Mutating a minibinder against a RusA family endonuclease

The target was a RusA family crossover junction endodeoxyribonuclease from Enterococcaceae, possibly just one domain of that protein. Its site consisted mainly of β-strands and neighbouring loops, and the 63-residue minibinder faced it with the first of two helices.

Target sequence: MKQELRVSFDKLPPSVNNYLRPSVKERGGRHYVHMYETQEAKDFKKLFGEKLRREVKRQKWDIEHTKIDQWYCDVIFIQTRTNADSHNYYKILLDSMEGIVFDNDKNVQVRTPRVFIGSSENQGFQLKVSSTNNIGLFNNEMSYNSQLSLCKSCRYYRDGGCSVLKAIKESRLKEEFDLAEQKCKKYTEKKAK

Starting binder: MEEREEMLEELSNIDFLFEALMAYLRREAKGLSGEKRREMEEILDAVEAEFSRLMKFLREMVR

Co-folded model of the target and the binder:
């Protein structure tokens, strides 16, 4: 199902370097590094998370549909310096969205289409989470429909589908199906009557 | 159908870029004096209205 969520926020996230900080702890006479979340990161996640929950409700975003297919997360930053490494913001953004916008970011592709340079008082970002053209593991609807048309003539196609096709639509790999060639190894033509 | 879906996606991406640009410009306008701010905001409102009309037309053309 195609859906789109758009959120604006008036603060930049902390970079990964200001998200988790090392501290040296001693236990049993040994030193080890413990990573902890900064207060800046905690405050950002709280405020951004509150904004996300409001927008999810207002825009009727359905988190359950994010469990299948592929998704884009596009972020446009307004920041004070050029050539800031945009991927340094991605971890805390994705962590902030977890459990609110999607459950897991494994099928989310994060992109930065543009960066604007503004004053220190004009910092923030615009974020868009949207469906790709994928149907499960198929690259597009045409590829899916082509395969579906062939599958309808298959001996194993019953009750509007088959287990292999259902798995591919649910973004699960099956050894019976070659995604690169888009061919099912199990295909067997139905007998003519 | 793939061309239609790709065109709709591109229109959504253009709309998103425009939205981000407008947000940036409106924030920059807050730093202007009262009269200049008002004039800039009127320009931005007009540009946004024309862009909205263009997007509506383009989406109808794709459908």
């Amino acid at each position: 199902m195609k859906q789109e969520l758009r959120v604006s926020f008036d603060k930049l996230p902390p970079s990964v370097n200001n998200y988790l900080r090392p501290s040296v702890k001693e236990r049993g006479g040994r030193h080890y590094v413990h990573m902890y979340e900064t207060q800046e990161a905690k405050d950002f996640k709280k405020l951004f998370g509150e904004k996300l929950r409001r927008e999810v409700k207002r825009q009727k975003w359905d988190i359950e549909h994010t469990k299948i297919d592929q998704w884009y997360c596009d972020v446009i930053f307004i920041q004070t310096r050029t050539n800031a490494d945009s991927h340094n913001y991605y971890k805390i953004l994705l962590d902030s969205m977890e459990g609110i916008v999607f459950d897991n970011d494994k099928n989310v592709q994060v992109r930065t289409p543009r960066v604007f340079i503004g004053s220190s008082e004009n910092q923030g970002f615009q974020l868009k989470v949207s469906s790709t053209n994928n149907i499960g593991l198929f690259n597009n609807e045409m590829s899916y429909n082509s395969q579906l048309s062939l599958c309808k003539s298959c001996r194993y196609y019953r009750d509007g589908g088959c287990s292999v096709l259902k798995a591919i639509k649910e973004s699960r790999l099956k050894e019976e199906f070659d995604l690169a060639e888009q061919k099912c190894k199990k295909y067997t033509e139905k007998k003519a009557k | 159908m793939e061309e239609r879906e790709e065109m709709l996606e591109e229109l959504s991406n253009i709309d998103f870029l425009f939205e981000a640009l407008m947000a940036y410009l409106r924030r920059e306008a807050k730093g202007l004096s009262g009269e200049k701010r008002r004039e800039m905001e009127e320009i931005l409102d007009a540009v946004e209205a024309e862009f909205s009309r263009l997007m509506k037309f383009l989406r109808e053309m794709v459908r």

All structures and outcomes here were computed from a model of the complex, and none was measured. Each step mutated the running best binder and was compared with it.

Step 1. E6K and L21N changed a glutamate that grazed target N133 and a leucine that rested against target F116. The predicted loss was large, and no reliable complex emerged. Putting a polar amide against an aromatic ring may have cost hydrophobic contact, though the charge reversal could also have contributed.

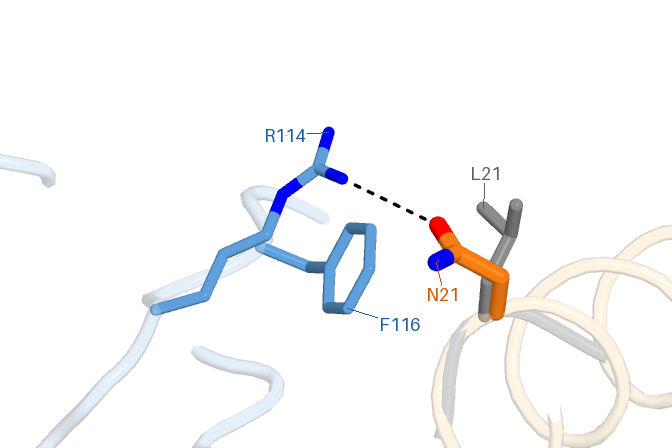
L21N beside target R114 and F116, with old side chains in gray, new ones in orange and target residues in blue. The close-ups each come from a single predicted structure, whose polar contacts are dashed; some don't hold up in repeat predictions, and the text doesn't count them.

Step 2. R27K came with S52A, on the second helix and clear of the target. The arginine had hydrogen-bonded to the backbone of target F9 and Q123 and lain against I78 and N122. Predicted binding improved, making this the running best. K27 formed a salt bridge with target D10 and packed and hydrogen-bonded with N122. That charge pair was a plausible source of the gain, although S52A was never tested separately.

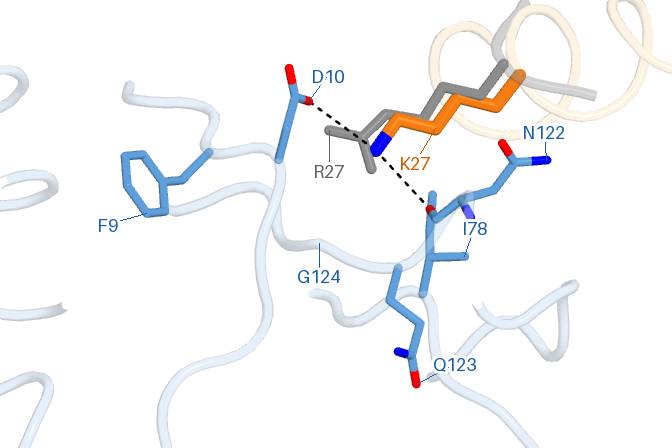
R27K among target F9, D10, I78, N122 and Q123.

Step 3. L17W enlarged a leucine lying against target R114, while E28D shortened a glutamate hydrogen-bonded to target N122. The variant underperformed badly in silico. W17 lay on target P113 instead, and D28 only brushed N122. The bulky ring may have fitted poorly, or the shorter acid may have lacked reach.

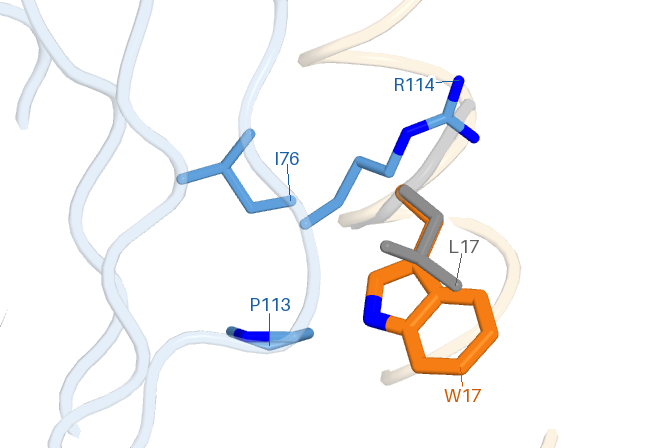
L17W near target I76, P113 and R114.

Step 4. E5Q, E9F, N13S and E19V arrived together. E5 had skimmed target N133, E9 had hydrogen-bonded to it, N13 had hydrogen-bonded to target K128, and E19 had formed a salt bridge with target R6. A much weaker binder was expected, with no dependable placement. Disturbing several polar interactions at once probably explained this, but no single mutation could be blamed.

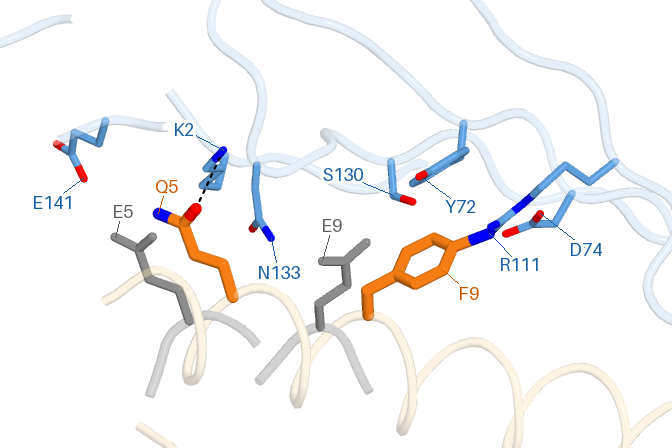
E9F and E5Q near target K2, N133 and E141.

Step 5. N13Q lengthened the amide bonded to target K128, and E35D shortened a second-helix acid with no lasting target contact. Predicted binding was essentially unchanged, so neither was kept. Q13 retained the hydrogen bond, suggesting that either amide could reach the lysine.

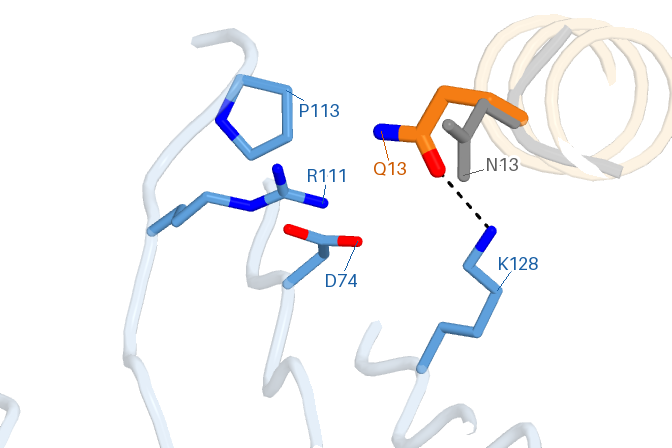
N13Q with target D74, R111 and K128.

Step 6. The mutations were E2N, E5D, D15N and F16M. E2 had made glancing contact with target N140 and M142, and E5 with N133. D15 had paired with target R6, while F16 had nestled among target R6, D74, I76, Q126, L127 and K128. These changes were expected to reduce affinity sharply, and the model could not place the binder with confidence. Losing a charge pair and a broad, rigid ring offered likely reasons.

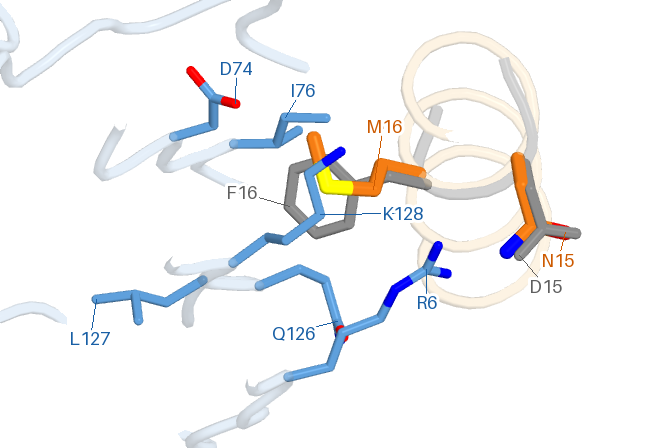
F16M and D15N, overlaid on the earlier design's pose, with target R6, I76 and Q126.

Step 7. E9D shortened the hydrogen-bond partner of target N133, and F16L replaced the ring sitting on the target's strands. A large predicted loss followed, with the binder's position uncertain. Leucine remained hydrophobic but perhaps covered too little surface, and aspartate may have fallen short of N133.

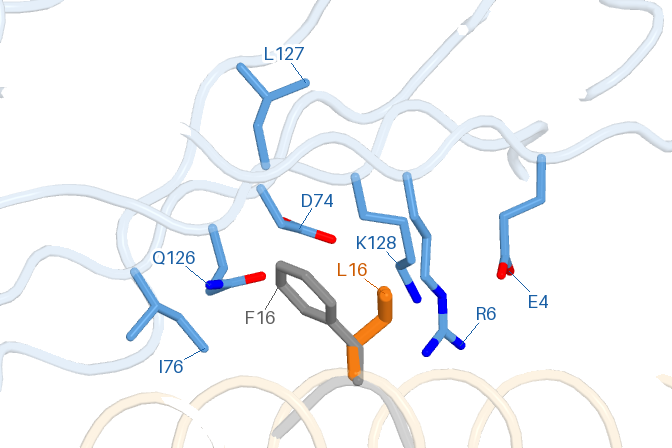
F16L, overlaid on the earlier design's pose, amid target R6, I76, Q126 and K128.

Step 8. E2D, E5D and E19D shortened two peripheral acids and one paired with target R6. Y24R replaced a tyrosine that lay on target I78 and F116 and hydrogen-bonded to the backbone of I117. Predicted binding was greatly reduced, and no convincing complex formed. Arginine was probably ill suited to that hydrophobic patch, though D19 might also have strained the salt bridge.

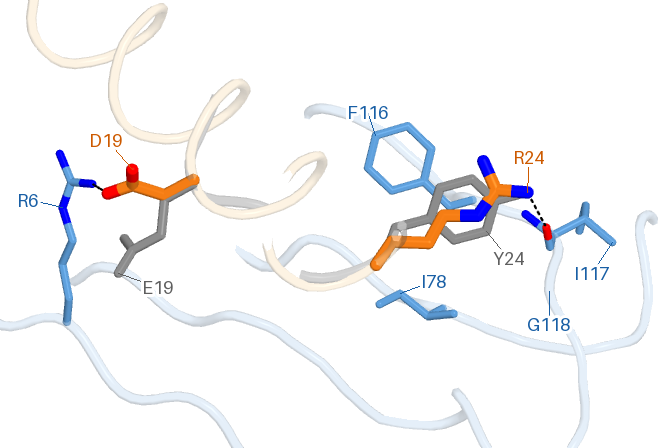
Y24R and E19D with target R6, I78, F116 and I117.

Step 9. This step combined E2M, S12N, D15Q and E28G. E2 had been marginal, but S12 had hydrogen-bonded with target E4, R6 and K128, D15 had paired with R6, and E28 had bonded to target N122. In silico the variant fell far short, lacking any trustworthy pose. The polar network around R6 may have suffered, and glycine could have loosened the helix.

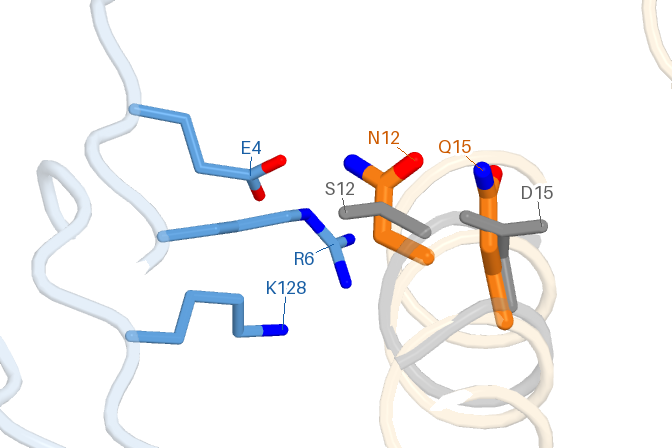
S12N and D15Q beside target E4, R6 and K128.

Step 10. E9R reversed the charge of the residue bonded to target N133, and A23V enlarged an alanine that just reached target Q126. The result was a predicted gain, and both were carried forward. R9 kept a hydrogen bond to N133 and also packed against it, despite the nearby positive charge of target K2, while V23 settled onto Q126. Binder S12 gained a further bond to target R6, and E28 one to the backbone of target S119. Closer packing at either mutated position may have helped.

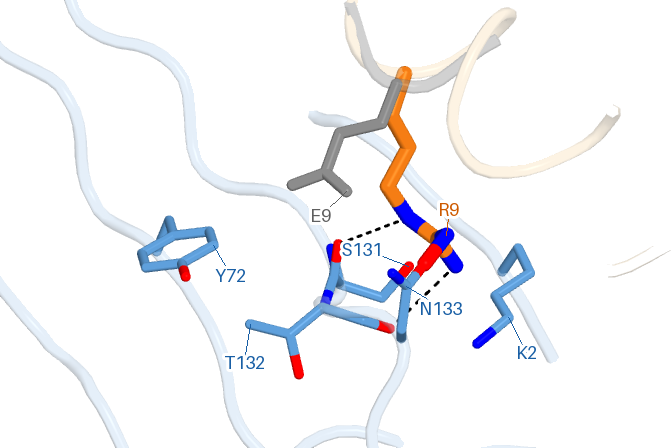
E9R near target K2, T132 and N133.

Step 11. S12N changed the serine bonded to target E4, R6 and K128, and K27R restored arginine opposite target D10 and N122. The pair underperformed the running best in silico. N12 held on to E4 and R6 but lost K128 and the backbone bond to R6. R27 still touched D10 and N122, without the salt bridge or hydrogen bonds. Either set of lost interactions could have been responsible.

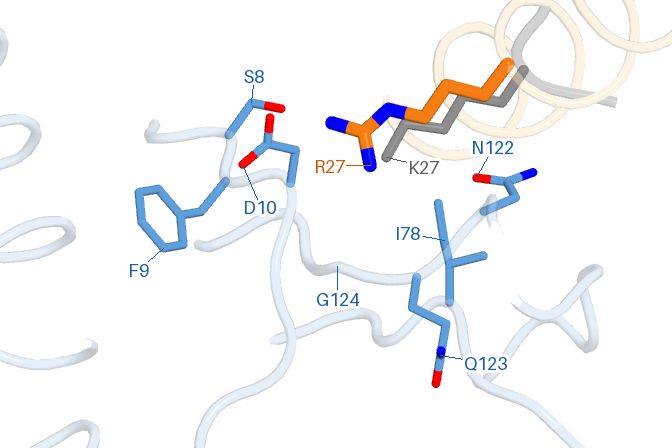
K27R with target D10, I78, N122 and Q123.

Step 12. N13Q returned at the position bonded to target K128, joined by L17E, at the leucine against target R114, and by K56A and L58A, both away from the interface. The variant was expected to be a stronger binder and became the running best. Q13 kept its bond and E17 packed on target I76, while binder S12 lost its bond to K128. These contacts did not explain the gain. N13Q had looked neutral in step 5, which pointed tentatively to the other mutations.

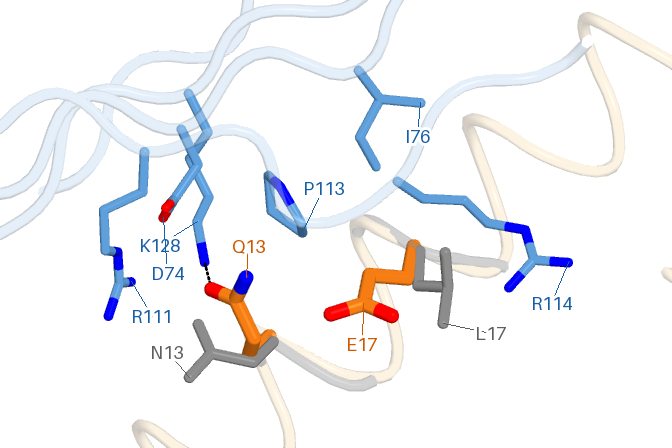
N13Q and L17E near target I76, R111, R114 and K128.

Step 13. E6L altered the glutamate at the edge of target N133, and F16L again replaced the ring over target I76 and its neighbours. Predicted binding dropped steeply, leaving no credible placement. F16L had now given this result with different companions, strengthening the inference that leucine could not stand in for the ring.

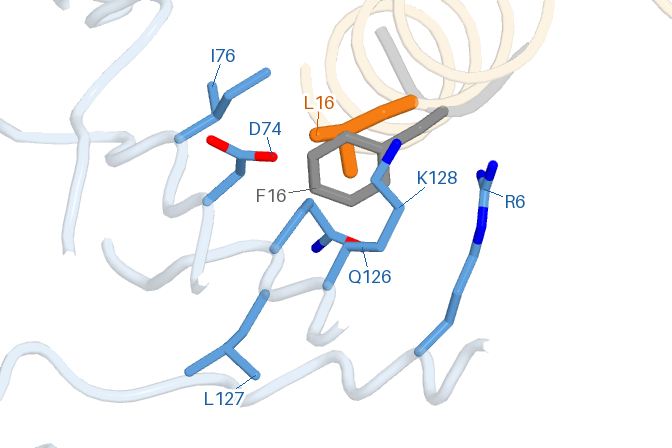
F16L among target R6, D74, I76, Q126 and K128.

Step 14. K27R was paired with E28A, changing the lysine that bridged to target D10 and the glutamate bonded to target N122. They were expected to reduce affinity. R27 lay on target I78 and N122 and hydrogen-bonded with N122 and Q123, but made no salt bridge, and A28 scarcely met N122. As in step 11, the missing charge pair was a likely factor, here alongside the loss of the glutamate's bond.

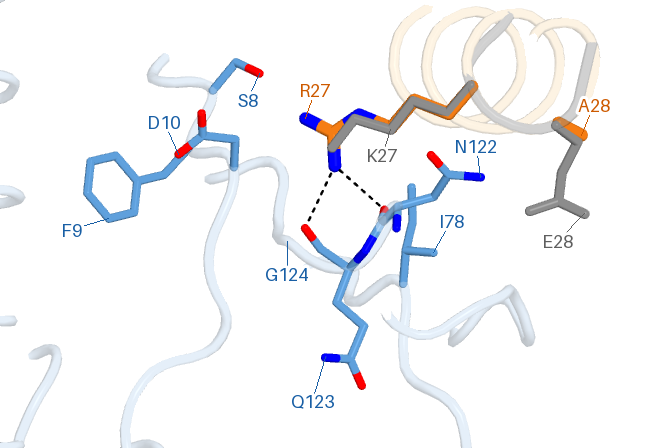
K27R and E28A near target D10, I78, N122 and Q123.

Step 15. M1N and E42A changed the binder's first residue and a second-helix glutamate, neither in steady contact with the target. Predicted binding stayed about level, and the running best stood. The replacements made no lasting contacts either, consistent with the lack of effect.

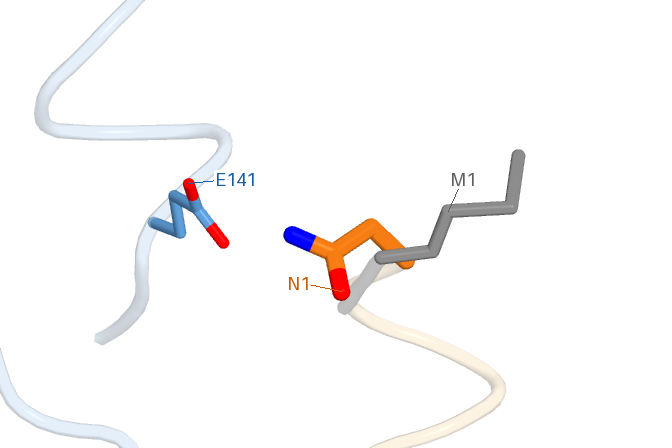
M1N with target E141.

Step 16. F16S put a small polar residue in place of the ring on the target's strands, and K27Y replaced the lysine at target D10 and N122. The predicted loss was severe, with no well-defined complex. Serine presumably left the ring's footprint uncovered, and tyrosine offered no positive charge for D10.

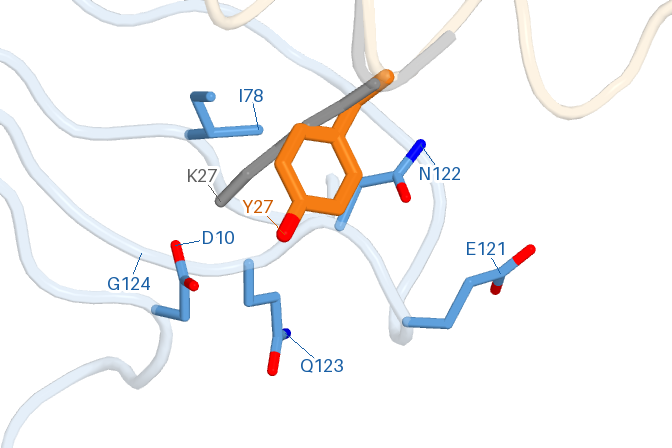
K27Y, overlaid on the earlier design's pose, near target D10, N122 and Q123.

The overall best came from step 12 and carried E9R, N13Q, L17E, A23V, R27K, S52A, K56A and L58A. It far outperformed the starting design in silico, with a confidently predicted interface.

Final binder: MEEREEMLRELSQIDFEFEALMVYLRKEAKGLSGEKRREMEEILDAVEAEFARLMAFAREMVR

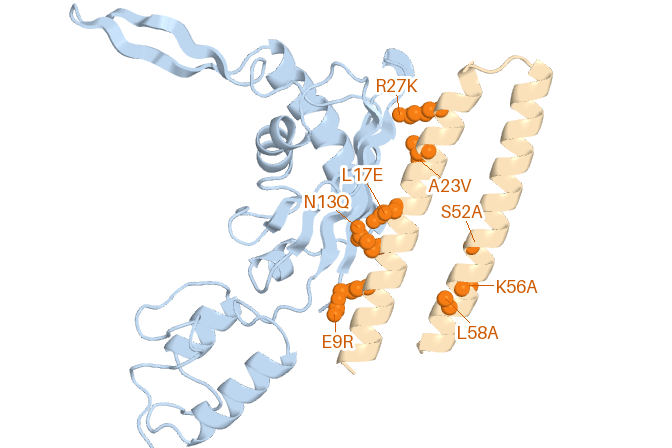
The whole final complex, with the target pale blue, the binder pale orange and side chains that differ from the start as orange spheres.

For this target, the predictions favored a helix with a hydrophobic core: F16 over target I76 and Q126, A20 and V23 alongside, L21 on target F116, and Y24 on target I78, F116 and I117. Around it they favored acids at 15 and 19 for target R6, serine at 12 for target E4 and R6, and either amide at 13 for target K128. Lysine at 27 suited target D10, glutamate at 28 reached target N122, and arginine at 9 and glutamate at 17 were accommodated.

The predictions argued most consistently against replacing F16, and also against arginine at 27. Tryptophan at 17, polar replacements at 21 or 24, and shortening or neutralizing the acids facing target R6 and N122 all accompanied predicted losses. Because mutations always came in groups, each of these preferences remained an inference.